# Editing an antibody Fv against the UPF0235 protein DDG59_06610

Target, a bacterial protein or one domain of it: MTMRTERKFHDSSGGTAFVVRVVPKSARNEVAELMSDGTVRIHLTAPPVEGKANRQLIEFLADLFQVKASRVAILAGEKSKEKIISVEGLSPTAVEKILRDNIRDK

Starting Fv: VH: QVQLVQSGAEVKKPGASVKVSCKASGYTSTRGPIQWVRQAPGQGLEWMGEIYTKTGMTEYTENFKDRVTMTRDTSTSTVYMELSSLRSEDTAVYYCARPLGYSSSKPLTVVWGQGTLVTVSS VL: DIQMTQSPSSLSASVGDRVTITCGASENILDFLNWYQQKPGKAPKLLIYGADDLADGVPSRFSGSGSGTDFTLTISSLQPEDFATYYCQNTYYGKYTFGQGTKVEIK

Here is the predicted structure of the unmutated complex.
Amino acid sequence: MTMRTERKFHDSSGGTAFVVRVVPKSARNEVAELMSDGTVRIHLTAPPVEGKANRQLIEFLADLFQVKASRVAILAGEKSKEKIISVEGLSPTAVEKILRDNIRDK
Amino acid sequence: QVQLVQSGAEVKKPGASVKVSCKASGYTSTRGPIQWVRQAPGQGLEWMGEIYTKTGMTEYTENFKDRVTMTRDTSTSTVYMELSSLRSEDTAVYYCARPLGYSSSKPLTVVWGQGTLVTVSS
Amino acid sequence: DIQMTQSPSSLSASVGDRVTITCGASENILDFLNWYQQKPGKAPKLLIYGADDLADGVPSRFSGSGSGTDFTLTISSLQPEDFATYYCQNTYYGKYTFGQGTKVEIK
Repeated sequence: MTMRTERKFHDSSGGTAFVVRVVPKSARNEVAELMSDGTVRIHLTAPPVEGKANRQLIEFLADLFQVKASRVAILAGEKSKEKIISVEGLSPTAVEKILRDNIRDK
Repeated sequence: QVQLVQSGAEVKKPGASVKVSCKASGYTSTRGPIQWVRQAPGQGLEWMGEIYTKTGMTEYTENFKDRVTMTRDTSTSTVYMELSSLRSEDTAVYYCARPLGYSSSKPLTVVWGQGTLVTVSS
Repeated sequence: DIQMTQSPSSLSASVGDRVTITCGASENILDFLNWYQQKPGKAPKLLIYGADDLADGVPSRFSGSGSGTDFTLTISSLQPEDFATYYCQNTYYGKYTFGQGTKVEIK
């Protein structure tokens, strides 16, 4: 039996959903880590002010995935550090490959 | 300014393999896949596959998955595309390409290598 | 696989003409459609990404429109340097398929 990794990046009608944990007020915008439970830890420079970090997150992910910002949405956890993100037009495999290739260097 | 520089033209016999290199040059750290596209004489563009340079993960089209291998050498910023079991129909110019643009304030662009002619002659 | 069909296969037009090229996808690809320009002996050049966004350094006489299955590239006033072959490319779901190309010749 394979690991349960496919549940970490879920196929969502025409796209992919995954969990993000946001760390605000960081030195730079980056993908910091793919955690063992499938959560993607993302550092953002924006302060933890409602709206600012969320807009920056959407823009950062849209640029990372090379899609229009309208293709990235916060499905849940808008006021939480942990959010469910959807990206239209990309498969779970593509999303995972892009994220892994962009994890920060230490 | 980022450039992709490919290895020189190759002449091969049917049944042989060819390995084309694509080296990123210019002072910048770039991420994202390197894609391979070929074009037979007088024909259109055909996407072959891609390699993610940090992880080495690949994706190949069905047409090439049994004959193509893409690898990378992160220390030299170089990727390689190897096509085996060559046929005359594989005669083409082979391009590497990399999309650039990681900010919503920068429009997307794609950097292309100069192309590598591979001629397969019986 | 998603098939991309361009129309016309070739056209001739005069400098200053408005030129329209179409691209049809066999399935809904949302706006995941690029347009490329290729001149003889050169690598392709990205013109339009995401169906309607201009790539870096591309003149504003180029525009793209459409979504779903029907897409259009327009050159509002054809210039001598626009003599080239144009390709659409599907990018939906990481599936990168090109149309067969449209050759634009200047009269």

The heavy chain meets the target around Asp63 and along Lys97 to Asp105. The light chain covers Lys68, Arg71 and the stretches around Gly14 and Gly89. Binder residues carry H: or L:, target residues have no prefix, and numbering is sequential along each chain. Every structure and outcome here is computed, not measured.

## The heavy and light contact patches

The first variant combines H:Arg31Lys, H:Gly32His, H:Lys54Asn and L:Tyr92Val. H:Arg31 and H:Lys54 pair with Asp105, the H:Gly32 backbone bonds to Asp101, and L:Tyr92 rests on Gly89. The predicted effect on binding is strongly negative, and no reliable pose emerges. Removing a positive charge beside this acidic stretch may contribute.

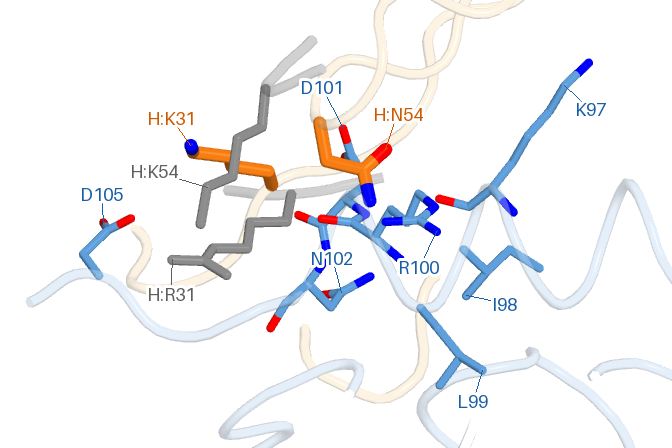
H:Lys54Asn and H:Arg31Lys overlaid near Asp101 and Asp105, with old side chains gray, new ones orange and target residues blue. Here and below, any dashes link polar atoms that lie close in one sampled model; the text follows the consensus of the predictions, so the two can differ.

Next come H:Gly101Leu, L:Phe32Tyr, L:Asp52Met and L:Tyr92Gln. H:Gly101 grazes Asp63 and Gln66, L:Phe32 lies against Val67, Arg71, Glu88 and Gly89, L:Asp52 pairs with Lys68, and L:Tyr92 touches Gly89. Upon these edits, the complex is predicted to form far less readily. Its geometry is uncertain, though methionine cannot replace the salt bridge.

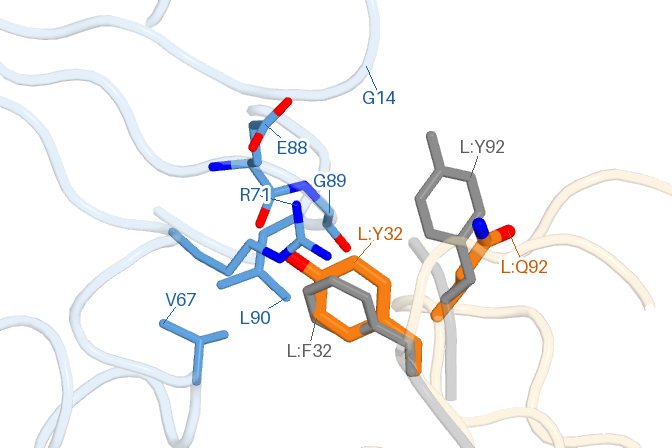
L:Phe32Tyr and L:Tyr92Gln overlaid near Arg71, Glu88 and Gly89.

## CDR-H3 and CDR-L1

H:Pro99Arg and H:Leu100Gly change CDR-H3 residues with no steady target contact. Set against the running best, this variant is a stronger predicted binder, and it takes over. Arginine packs against and hydrogen-bonds to Gln66, which the glycine backbone also bonds to. Trading rigid proline and bulky leucine for reach and flexibility probably lets the loop approach.

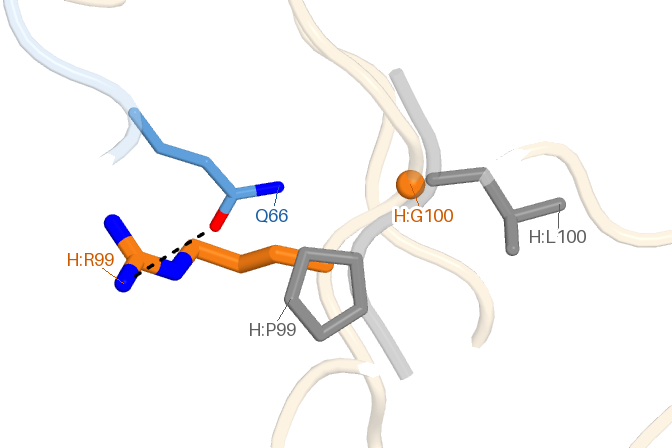
H:Pro99Arg and H:Leu100Gly beside Gln66.

The following variant carries H:Thr58Asp, H:Arg99Lys, L:Leu30Asn and L:Phe32Ile. H:Thr58 bonds to Lys97 through its backbone, H:Arg99 holds Gln66, and both light residues cover Arg71 and Glu88. The result is a loss in predicted affinity. The Lys97 bond survives, lysine reaches the Gln66 backbone, and asparagine bonds to Glu88. However, isoleucine misses Val67 and Gly89, and L:Asp31 ends up near the like-charged Glu88. Thinner packing and repulsion plausibly outweigh the new bonds.

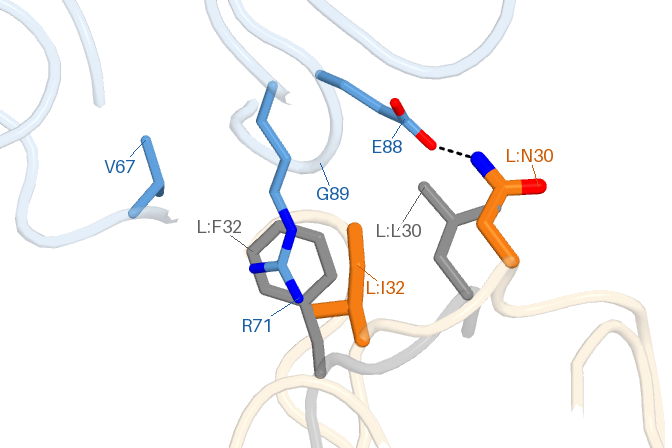
L:Phe32Ile and L:Leu30Asn near Val67, Arg71, Glu88 and Gly89.

## CDR-H2 against the Lys97 helix

H:Tyr52Trp replaces a ring lying on Lys97, Ile98 and Asp101, while H:Ser103Asn alters a residue whose backbone bonds to Asp63. After these edits, the modelled affinity is lower. Tryptophan loses Ile98 and asparagine only brushes Asp63, so either larger side chain may fit less well.

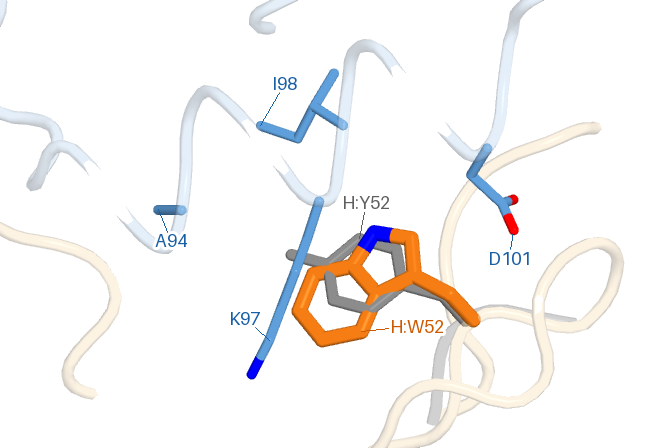
H:Tyr52Trp near Lys97, Ile98 and Asp101.

H:Tyr52Arg changes the same ring, together with L:Leu30Ile, L:Tyr92Trp and L:Gly94Ser. L:Leu30 covers Arg71 and Glu88, L:Tyr92 touches Gly89 and bonds to the Gly14 backbone, and L:Gly94 skims Gly89 and Leu90. The computed effect on binding is sharply negative. There is no trustworthy pose, but arginine beside Lys97 could be repelled.

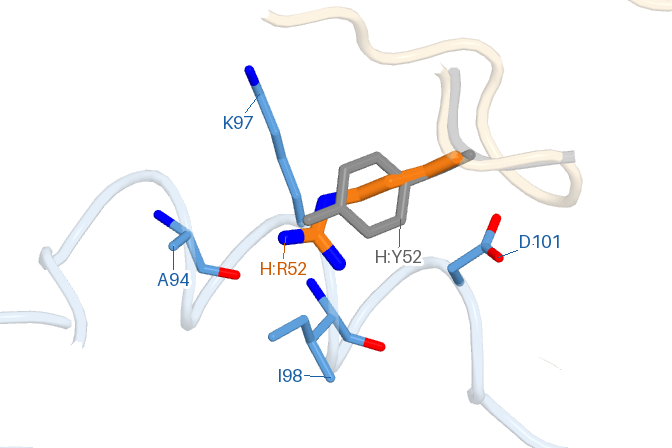
H:Tyr52Arg overlaid near Lys97, Ile98 and Asp101.

H:Tyr52Ile, L:Leu30Phe and L:Tyr92Glu revisit those contacts, joined by H:Thr55Ser, where threonine packs against Arg100 and bonds to Asp101. With these edits, the modelled complex forms much less readily and its arrangement is unclear. Losing an aromatic ring from each chain is one possible cause.

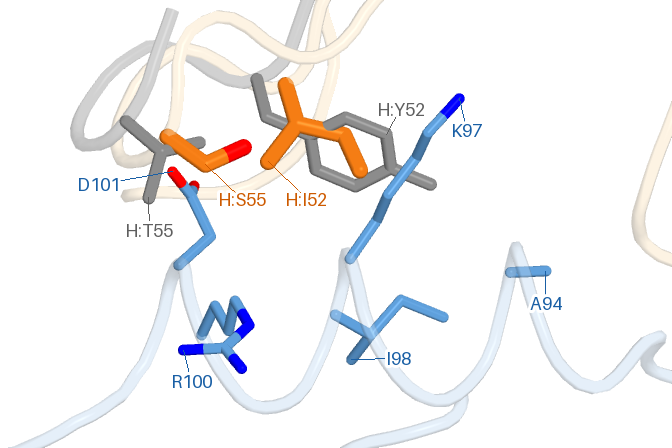
H:Tyr52Ile and H:Thr55Ser overlaid near Lys97, Arg100 and Asp101.

## The light chain around Gly14 and Gly89

Another variant joins H:Lys54Arg, H:Thr55Ser, H:Met57Gln and L:Tyr93Gly. The heavy residues line the stretch from Lys97 to Asp105. L:Tyr93 hydrogen-bonds to Asp11 and Gly15 and spreads over Gly14, Gly15 and Gly89 to Ser91. Compared with the running best, this is a weaker predicted binder. Arginine and glutamine add bonds to the target's backbone, but serine keeps only its backbone bond to Asp101, and glycine only its backbone bond to Gly89. The missing ring is the likeliest cost, since glycine-rich surfaces let flat side chains lie close.

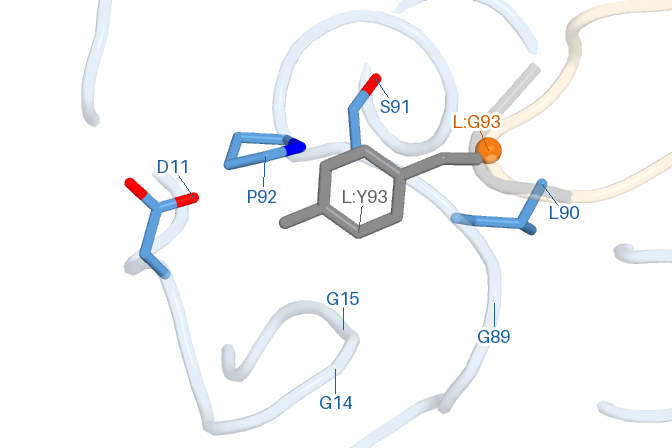
L:Tyr93Gly near Asp11, Gly14, Gly15 and Gly89.

L:Tyr93Leu changes that ring alongside H:Gly101Glu, H:Ser103Arg and L:Leu30Gln, whose original residues meet Asp63, Gln66, Arg71 and Glu88. The prediction is a loss in affinity. Leucine retains Gly89 and Leu90 but misses Asp11 and the neighbouring glycines, and glutamine bonds to Arg71. Neither new charge finds a steady partner, while H:Arg99 switches from Gln66 to Asp63. Both reduced coverage and a rearranged CDR-H3 may matter.

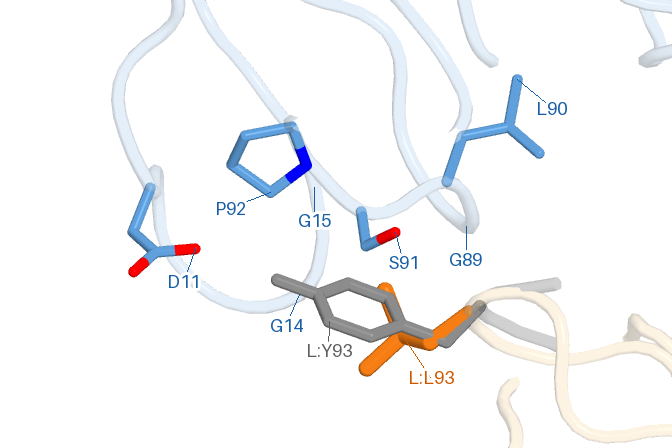
L:Tyr93Leu near Asp11, Gly89 and Leu90.

H:Arg99Tyr and L:Leu30Tyr replace the hydrogen-bond partner of Gln66 and the leucine over Arg71 and Glu88. Afterwards, the expected affinity is lower. H:Tyr99 touches Gln66 without bonding, L:Tyr30 turns toward Gly14, and its neighbours lose packing on Val67 and Lys68. The added bulk seems to displace useful contacts.

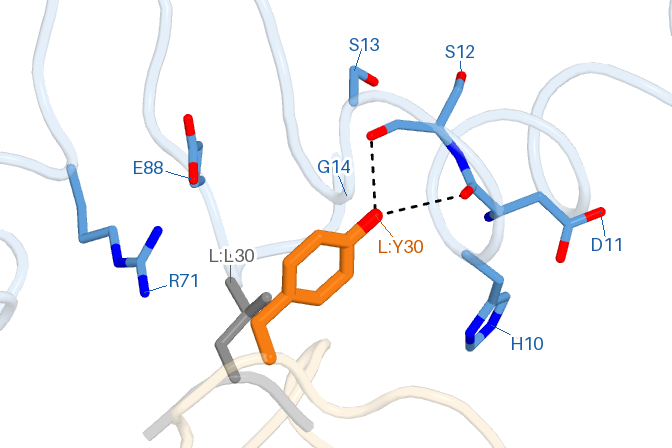
L:Leu30Tyr among Gly14, Arg71 and Glu88.

## Asp105 and Lys68

H:Lys54Arg now comes with H:Tyr102Ser, L:Gly50Asn and L:Thr91Ser. The lysine engages Asp101, Ile103 and Asp105, H:Tyr102 meets Asp63 and Gln66, the L:Gly50 backbone bonds to Lys68, and L:Thr91 grazes Gly89. The predicted effect on binding is positive, making this the running best. Arginine keeps the Asp105 salt bridge and bonds to the Asp101 and Ile103 backbones, asparagine packs against Lys68, and the serines make little contact. Arginine's forked tip may suit these clustered oxygens, but it also appeared in a losing variant and cannot take sole credit.

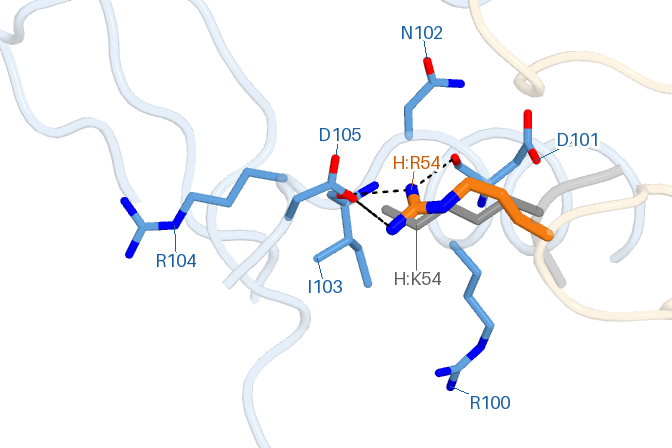
H:Lys54Arg beside Asp101, Ile103 and Asp105.

H:Arg54Tyr, H:Arg99Ala, L:Asn50Asp and L:Tyr93Trp alter the partners of Asp105, Gln66, Lys68 and the Gly89 patch, respectively. Upon these edits, the complex is expected to form far less readily. No dependable pose results, though removing both arginines plausibly costs polar anchors.

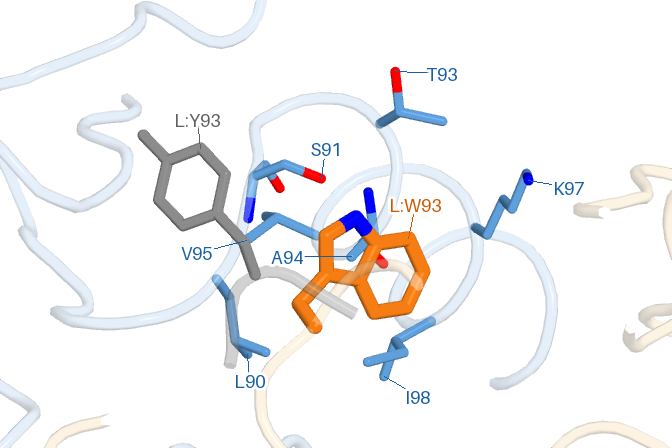
L:Tyr93Trp overlaid near Leu90 and Ser91.

Then come H:Arg31His, H:Gly32Val, L:Asp31Gln and L:Asn50Tyr. The heavy pair holds Asp105 and Asp101, both light residues touch Lys68, and L:Asp31 pairs with Arg71. Set against the running best, this is a much weaker predicted binder, with an unresolved pose. Each chain probably gives up a salt bridge, and valine may crowd the backbone's approach to Asp101.

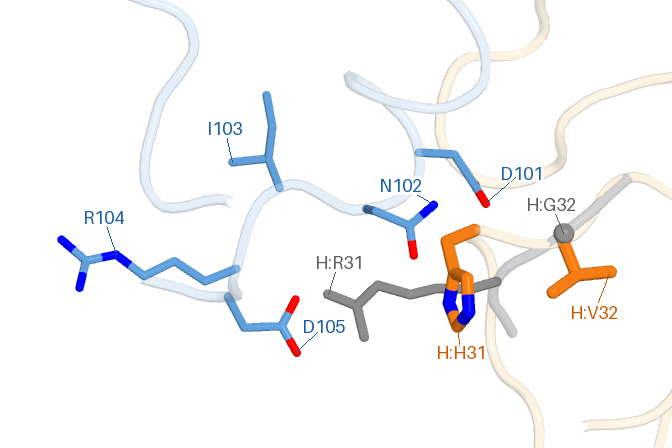
H:Arg31His and H:Gly32Val overlaid near Asp101 and Asp105.

## The heavy loops along both helices

H:Thr53Pro and H:Gly56Asn change residues without steady contacts, while H:Ser102Tyr and H:Ser103Thr change serines that only skim the Asp63 area. This variant shows a gain in computed affinity and becomes the running best. The restored tyrosine now lies on Phe60, Asp63 and Leu64, a largely hydrophobic patch suited to a ring. The other edited residues make no steady contact but may reshape the loops. H:Glu50 gains a salt bridge to Lys97 and H:Met57 reaches Arg100, although H:Tyr52 leaves Ile98 and H:Thr58 releases Lys97.

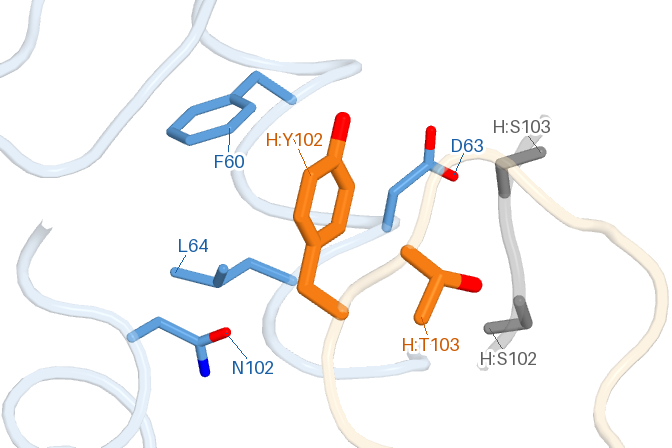
H:Ser102Tyr and H:Ser103Thr near Phe60, Asp63 and Leu64.

H:Tyr52Trp and H:Glu59Arg replace the ring on Lys97 and Asp101 and an acid paired with Lys97. After these edits, the predicted affinity is far lower, and the pose is uncertain. Reversing the charge beside Lys97 is a likely cause, though tryptophan also featured in an earlier loss.

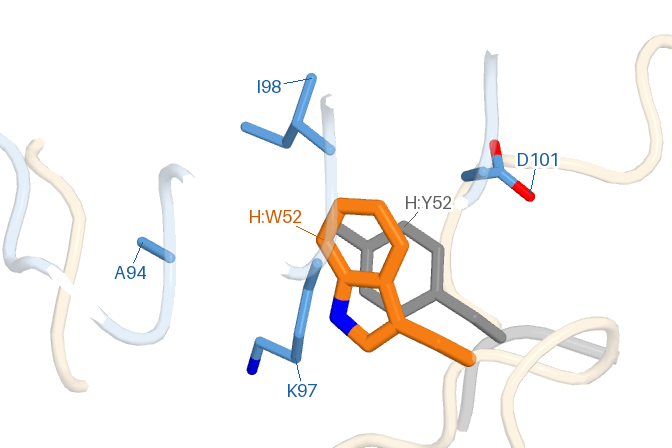
H:Tyr52Trp overlaid near Lys97 and Asp101.

H:Gly100Asn, H:Tyr102Phe, L:Leu30Phe and L:Asp52Gly change the contacts with Gln66, the Phe60 patch, Arg71 and Glu88, and Lys68, respectively. The modelled effect on binding is strongly negative. The pose shifts: H:Phe102 moves to Gln66 and Val67, L:Phe30 keeps only Arg71, and asparagine and glycine lose their partners. H:Glu50 also parts from Lys97, suggesting that local losses unsettle the wider interface.

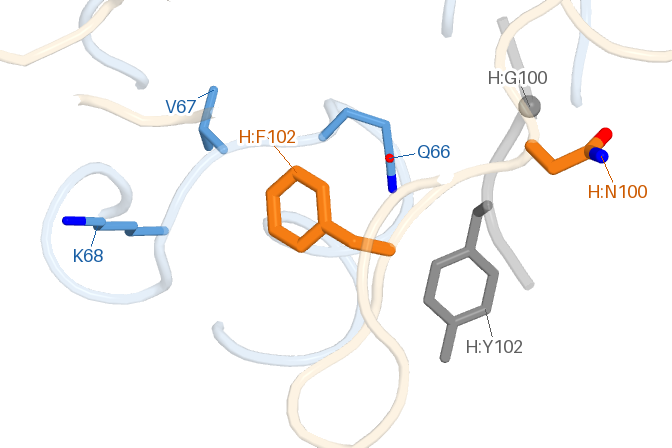
H:Tyr102Phe and H:Gly100Asn near Gln66, Val67 and Lys68.

## The whole interface

The best design is predicted to bind far better than the start. It carries H:Thr53Pro, H:Lys54Arg, H:Gly56Asn, H:Pro99Arg, H:Leu100Gly, H:Ser103Thr, L:Gly50Asn and L:Thr91Ser, with H:Tyr102 restored.

Its sequence: VH: QVQLVQSGAEVKKPGASVKVSCKASGYTSTRGPIQWVRQAPGQGLEWMGEIYPRTNMTEYTENFKDRVTMTRDTSTSTVYMELSSLRSEDTAVYYCARRGGYTSSKPLTVVWGQGTLVTVSS VL: DIQMTQSPSSLSASVGDRVTITCGASENILDFLNWYQQKPGKAPKLLIYNADDLADGVPSRFSGSGSGTDFTLTISSLQPEDFATYYCQNSYYGKYTFGQGTKVEIK

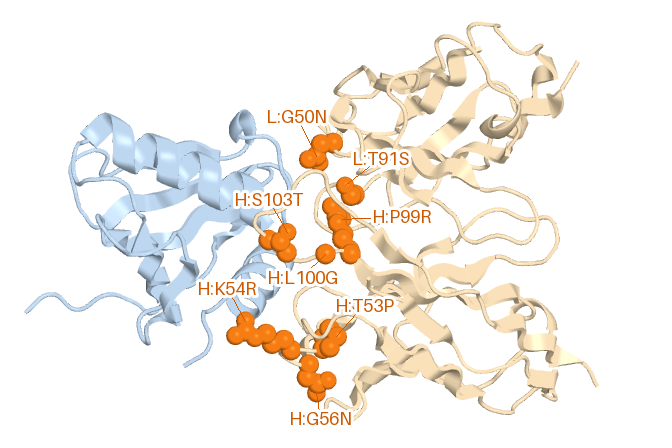
The final complex, with the target pale blue, the binder pale orange and side chains differing from the start as orange spheres.

The predictions favor matched charges: H:Glu50 and H:Glu59 for Lys97, H:Arg54 for Asp105, H:Lys106 for Asp63, L:Asp52 and L:Asp53 for Lys68, and L:Asp31 for Arg71. They favor H:Arg99 and H:Gly100 bonding to Gln66, with H:Arg31 and H:Gly32 holding Ile103 and Asp101. Rings supply much of the packing: H:Tyr52 on Lys97 and Asp101, H:Tyr102 on Phe60 and Leu64, and L:Phe32, L:Tyr92 and L:Tyr93 around Gly89, with L:Leu30 alongside.

They disfavor positive charge beside Lys97, removing the light chain's acids, enlarging H:Gly32, and replacing H:Tyr52, L:Leu30 or L:Tyr93. Because every variant combines edits, these preferences remain inferences about individual positions.